# Changing a minibinder against a Streptomyces tetratricopeptide repeat protein

The target is a tetratricopeptide repeat protein from Streptomyces: MSTGHSPQGSRPEPTVAPQTPAPCTPADDTTAAQQEATKSELLRLYWFIHVRLRQNHSSEGDWERLGRMTGRGEAAIELGRLDAARTEFERLREMAQQWSDHPEYRQAVEGQA

The starting binder is: QKKKKKLMKLLKKILSFEDFDEDAEEAFDEFVELFRELPEEGREDMFIEVMGEAGGKWLSREAAEWFRSLIRRR

Predicted structure:
Amino acid sequence: MSTGHSPQGSRPEPTVAPQTPAPCTPADDTTAAQQEATKSELLRLYWFIHVRLRQNHSSEGDWERLGRMTGRGEAAIELGRLDAARTEFERLREMAQQWSDHPEYRQAVEGQA
Amino acid sequence: QKKKKKLMKLLKKILSFEDFDEDAEEAFDEFVELFRELPEEGREDMFIEVMGEAGGKWLSREAAEWFRSLIRRR
């Protein structure tokens, strides 16, 4: 049965090809690039926590918390609401702290290259 | 405010339906009416709350796209 639907509950399609026949200067491209980079940081942090929750067989409450914080963060980033996005990043980092000794923790939390 | 509380009630009602049937559609329509009465910043705040609840409850893709369209029409 495929009625259980994909595990992607709210995966937005990326804004592709914003440059299709656009002869003008890409001021909006800078903002879109920043949003995409910030979403990638959110996704990295989300994925780190996701794997940990799966390995720990965590409760539905933990899954709901992760999903809620990530959904709010993504929406805030799309709207350019930096204060709201920062709040959700902080909440996600707090959740991730229980795995602060994991080898991938710093990369996930700090987003360093 | 009081509108925000009513919107959250409607949202929880919408999310409690297993199918997007007549009852869910009715609650969604009422949500849209109240949502559009909010000032722009209030609509942005509500959208963030909606997408958080959707993430926590794996809202169907169609429902998520409907909510997203409300903010995108600005």

All structures and outcomes here are computed predictions, untested by experiment.

## 1. E41M+G56I

What happens when the binder takes E41M+G56I? The variant ranks lower than the start. Binder Glu41 originally grazes target Arg81, and binder Gly56 lies near target Glu64, Gly67 and Arg68. The variant cannot be placed reliably; isoleucine may crowd that helix, though either change could be responsible.

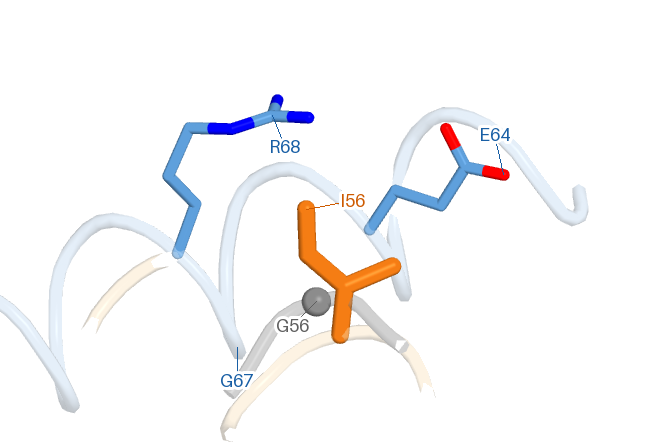
G56I beside target Glu64, Gly67 and Arg68, with the old residue gray, the new orange and the target's blue. Dashes in these pictures mark polar contacts in a single prediction; only those that persist from model to model count as bonds in the text.

## 2. E40K+M51S

How does E40K+M51S fare? It gives a predicted loss. In the start, binder Met51 rests against target Ala75, while binder Glu40 has no lasting partner. The variant's position is uncertain, leaving the cause unresolved.

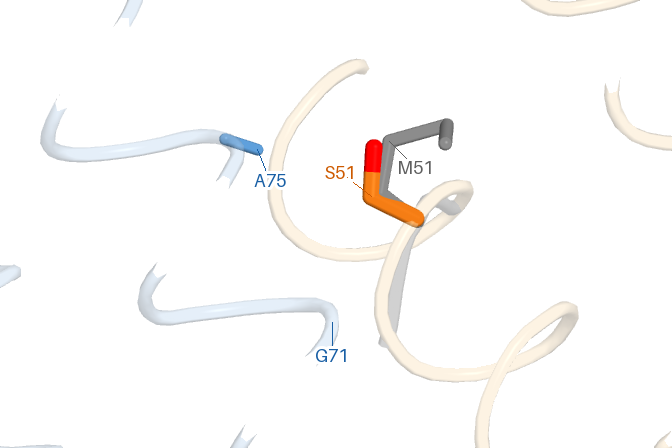
M51S with target Gly71 and Ala75.

## 3. E53N+R68N

What about two asparagines, E53N+R68N? The variant ranks far lower. Binder Glu53 originally forms a salt bridge with target Arg68, and binder Arg68 with target Glu78. Neutral asparagine can keep neither, which may explain why no dependable binding mode emerges.

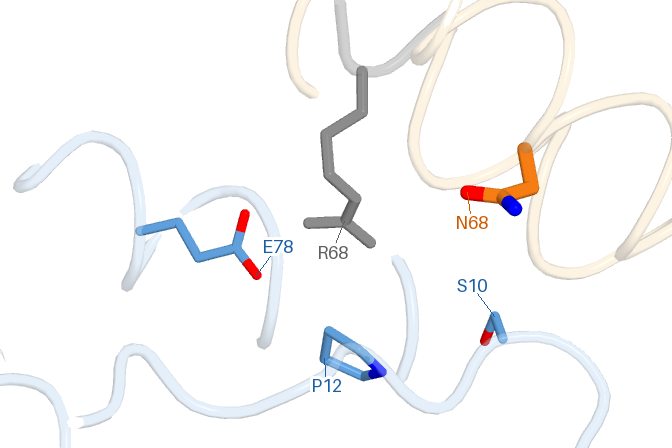
R68N overlaid on the earlier pose, with target Ser10, Pro12 and Glu78.

## 4. E41R+R72K

Where does E41R+R72K rank? It is predicted to be neutral, so the start remains the current lead. Binder Arg41 now leans on target Arg81 despite their like charges, and Lys72 loses the arginine's bridge to target Glu78. That bridge may be dispensable, or the added packing may compensate.

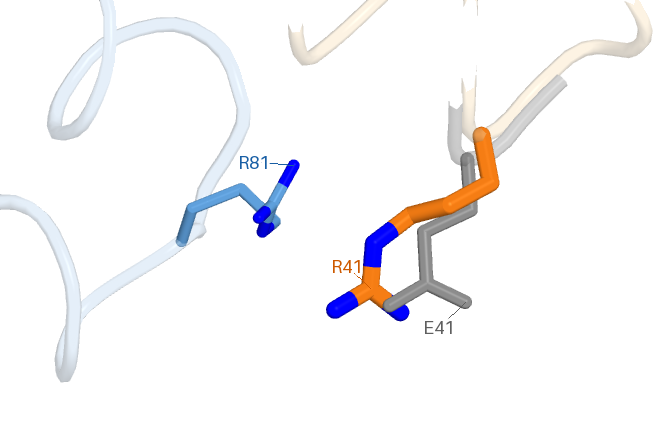
E41R beside target Arg81.

## 5. D45E+I48E+E53Y

What follows from D45E+I48E+E53Y? A large predicted loss results, with no reliable placement. In the current lead, binder Ile48 nestles among target Arg72, Ala75, Ala76 and Leu79, a largely nonpolar patch probably ill suited to glutamate. The other changes also put salt bridges at risk: binder Asp45 to target Arg81, and binder Glu53 to target Arg68.

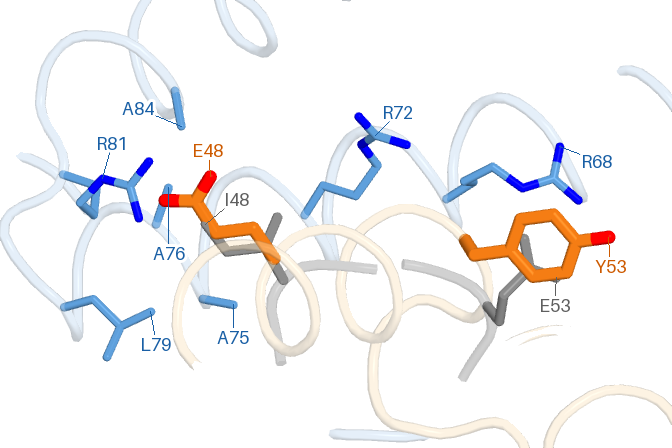
I48E+E53Y overlaid on the earlier pose, with target residues including Arg68, Arg72, Ala75 and Leu79.

## 6. E18P+M51S

How does E18P+M51S compare? It outperforms the start in silico and becomes the current lead. Binder Ser51 trades methionine's contact with target Ala75 for packing and a backbone hydrogen bond at target Gly71. The binder shifts, bringing its Leu59 onto target Trp63 and Glu64, and its Arg61 onto target Leu43.

Binder position 18, in a loop, has no steady target contact before or after, though proline may stiffen it. Since M51S ranks lower alongside E40K, the accompanying change appears to matter.

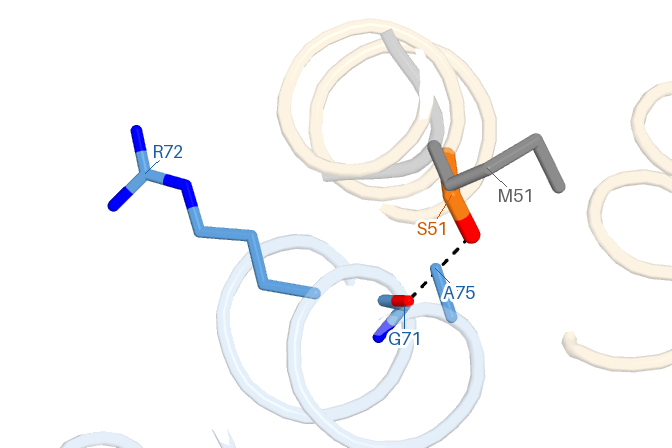
M51S with target Gly71, Arg72 and Ala75.

## 7. K4E+F47Y

What does K4E+F47Y do? It is predicted to be strongly deleterious. Binder Tyr47 keeps phenylalanine's contacts with target Ala75 and Leu79 and adds a hydrogen bond to target Glu78, while binder position 4 stays off the interface. However, the binder moves, and its Ser51 and Leu59 lose their packing against target Gly71, Trp63 and Glu64. Those losses may outweigh the new bond.

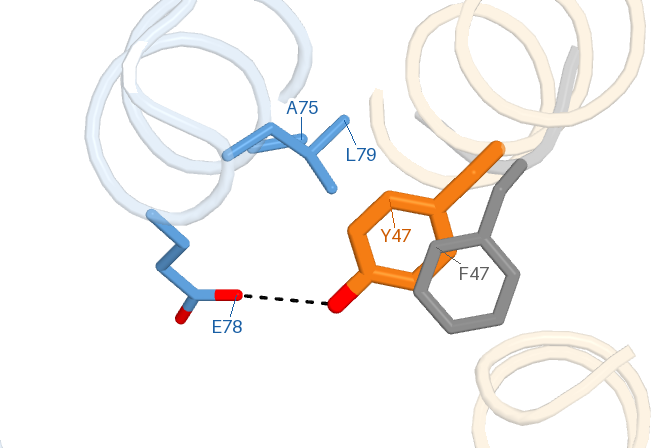
F47Y with target Ala75, Glu78 and Leu79, the old binder overlaid on the new pose.

## 8. I48L+S51D+G52A

And I48L+S51D+G52A? This variant ranks far lower, with no trustworthy pose. Leucine reshapes the binder's contact with the patch around target Ala76, aspartate puts charge where serine bonds to target Gly71, and alanine adds bulk near target Gly67 and Gly71. Any of these could spoil a close fit.

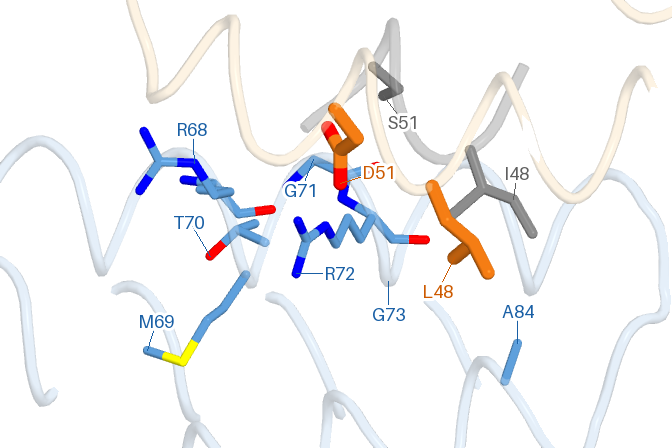
I48L+S51D overlaid on the earlier pose, with target residues including Thr70, Gly71 and Arg72.

## 9. F47M+I48E

What is the effect of F47M+I48E? The predicted loss is large. Binder Phe47 and Ile48 together cover target Ala75 and Leu79, and the variant finds no convincing position. Burying a charge is again a plausible cost, as is removing the aromatic ring.

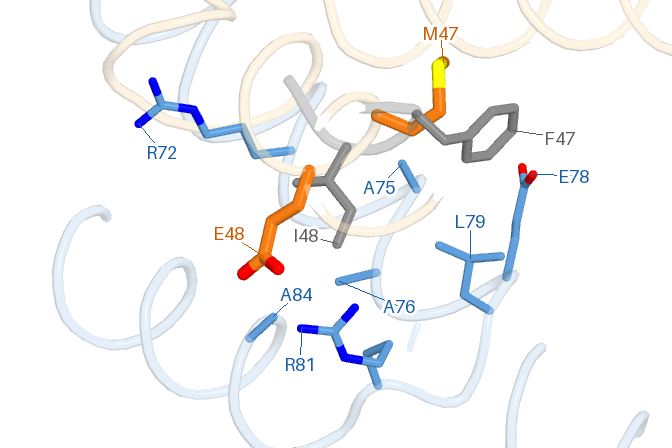
F47M+I48E overlaid on the earlier pose, with target residues including Ala75, Ala76 and Leu79.

## 10. S51K+W58E

How does S51K+W58E perform? It underperforms badly in silico. Binder Lys51 packs against target Gly71 and Ala75 and bridges to Glu74, but gives up serine's backbone hydrogen bond. The binder shifts, its Leu59 leaving target Trp63 and Glu64 and its Arg61 leaving target Leu43. Binder position 58 has no steady partner either way, so any effect there is probably indirect.

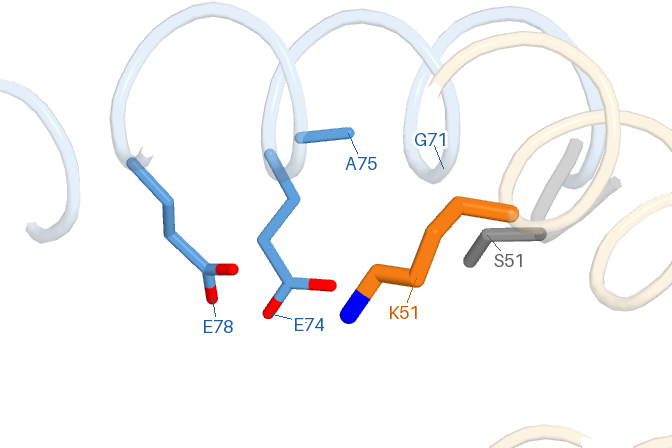
S51K with target Gly71, Glu74, Ala75 and Glu78, the old binder overlaid on the new pose.

## 11. Q1S+A27V+G55F

What comes of Q1S+A27V+G55F? It brings a predicted gain, and all three changes enter the current lead. Where binder Gly55 only skims target Gly67 and Arg68, Phe55 lies against target Tyr46, Gly67, Thr70 and Gly71. Lacking side chains, those target glycines plausibly leave room for a ring.

Binder Leu59 loses target Glu64, and binder Arg61 loses a contact with target Tyr46. Binder positions 1 and 27 remain off the interface, making Phe55 the likeliest contributor, though it is not tested alone.

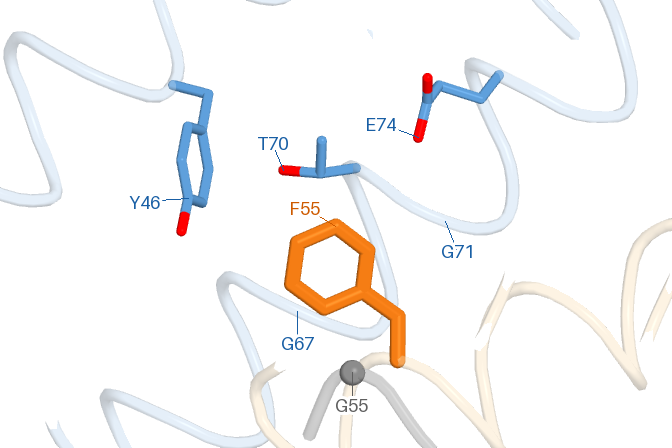
G55F with target Tyr46, Gly67, Thr70, Gly71 and Glu74.

## 12. I48L+R68A

Where does I48L+R68A land? It ranks far below the current lead and cannot be placed with confidence. Alanine cannot keep binder Arg68's bridge to target Glu78, and leucine may fit around target Ala76 and Leu79 less well than the differently branched isoleucine. The two effects cannot be separated.

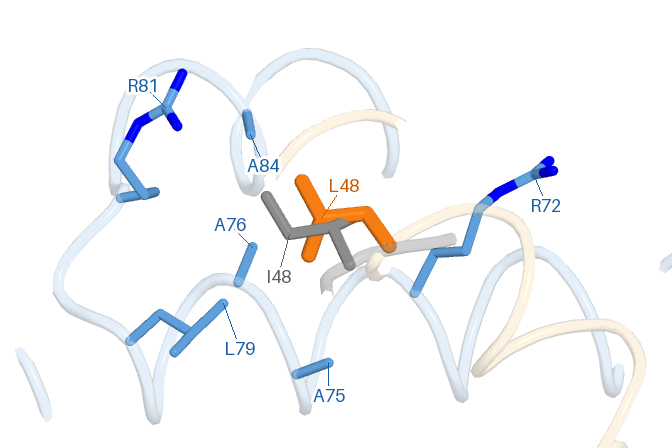
I48L with target residues including Arg72, Ala75, Ala76 and Leu79.

## 13. G52M+E53R+R68Y

What about G52M+E53R+R68Y? It is predicted to be highly deleterious, and its pose is unresolved. Methionine may not fit where binder Gly52 approaches target Gly67 and Gly71. E53R puts a positive charge where glutamate touches target Arg68, inviting repulsion, and R68Y removes the charge paired with target Glu78.

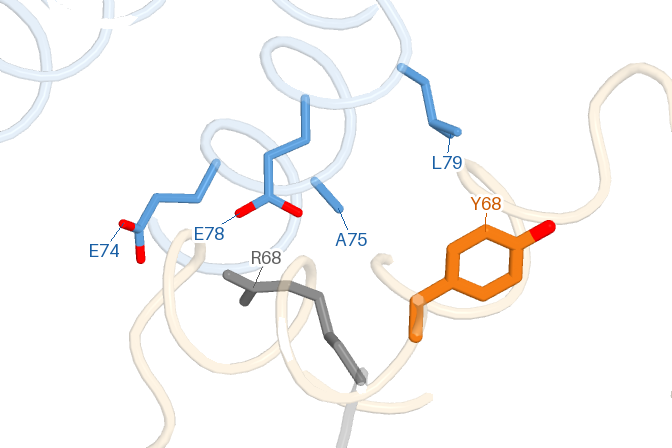
R68Y overlaid on the earlier pose, with target Glu74, Ala75, Glu78 and Leu79.

## 14. G52W+L59W

How do two tryptophans, G52W+L59W, fare? They bring a large predicted loss, with no settled binding mode. Binder Gly52 lies close to the target helix and binder Leu59 already meets target Trp63, so either ring could overcrowd the interface. Every variant replacing Gly52 ranks far lower, though always with other changes.

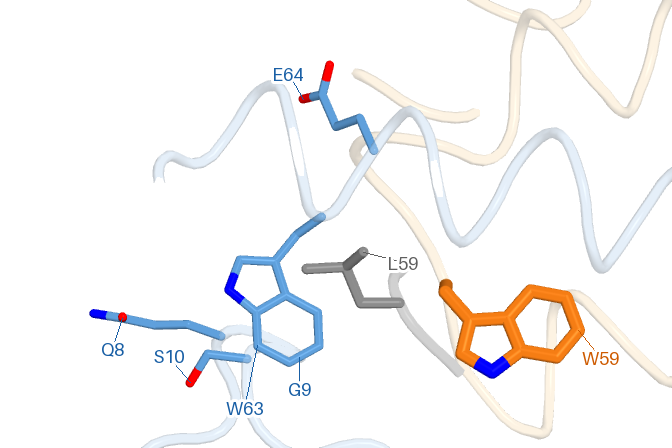
L59W overlaid on the earlier pose, with target residues including Trp63 and Glu64.

## 15. P39S+A63L

What happens with P39S+A63L? The variant ranks far lower and lacks a reliable pose. Neither binder Pro39, in a loop, nor Ala63, in the fourth helix, steadily touches the target, so contacts do not explain this. The binder's own fold may be disturbed.

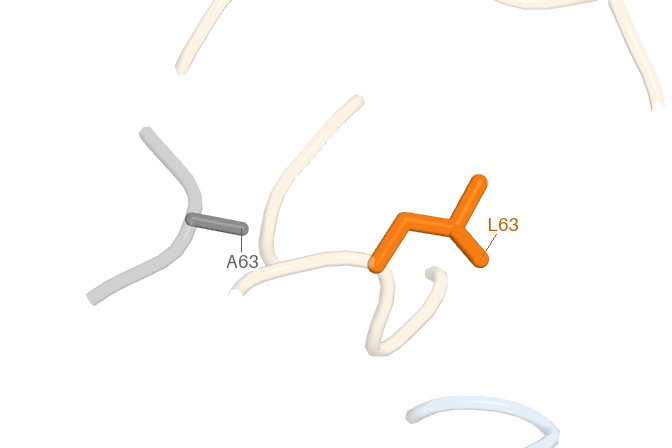
A63L overlaid on the earlier pose, with no target residue near enough to draw.

## 16. E26A+E49D

How does E26A+E49D compare? It is predicted to be beneficial and becomes the current lead. Binder Glu49, bridged to target Arg72 at the start, only brushes it by this stage; the shorter Asp49 restores the bridge. The binder shifts and its Ile48 loses a contact with target Arg81. Binder position 26 stays off the interface, so the bridge is the likelier, though unisolated, cause.

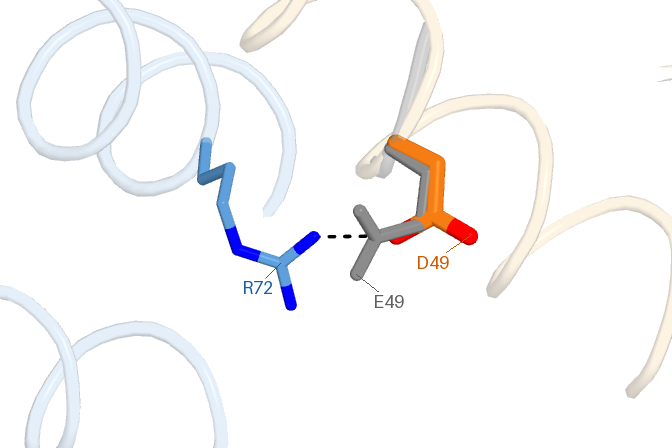
E49D beside target Arg72.

## What the target wants

The best design carries E18P+M51S, Q1S+A27V+G55F and E26A+E49D, and ranks far higher than the start, with a confidently predicted interface: SKKKKKLMKLLKKILSFPDFDEDAEAVFDEFVELFRELPEEGREDMFIDVSGEAFGKWLSREAAEWFRSLIRRR

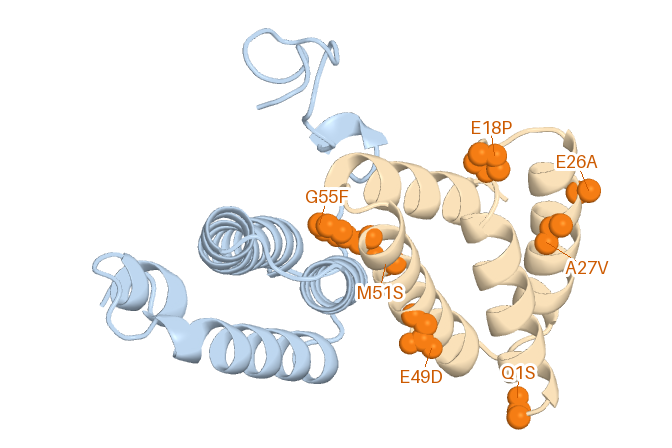
The final complex, with the target pale blue, the binder pale orange and side chains differing from the start as orange spheres.

The predictions favor a nonpolar core on the binder's third helix, with Phe47 and Ile48 covering target Ala75 and Leu79. Along the target's Gly67 to Gly71 stretch, they favor a small hydrogen-bonding serine at binder position 51, glycine at 52 and an aromatic ring at 55. Binder Leu59 and Arg61 extend the packing to target Trp63 and Leu43.

Around this core, they favor complementary charges. Binder Glu44 and Asp45 pair with target Arg81, binder Asp49 with target Arg72, and binder Glu53 with target Arg68. Binder Arg61, Arg68 and Arg72 meet the acidic patch of target Glu74 and Glu78, though the last of these arginines appears replaceable.

The predictions disfavor variants that replace binder Phe47 or Ile48, even conservatively, put charge at 51, add bulk at 52 or 56, or remove the charges at 53 and 68. Because these changes all come in combinations, each warning is an inference.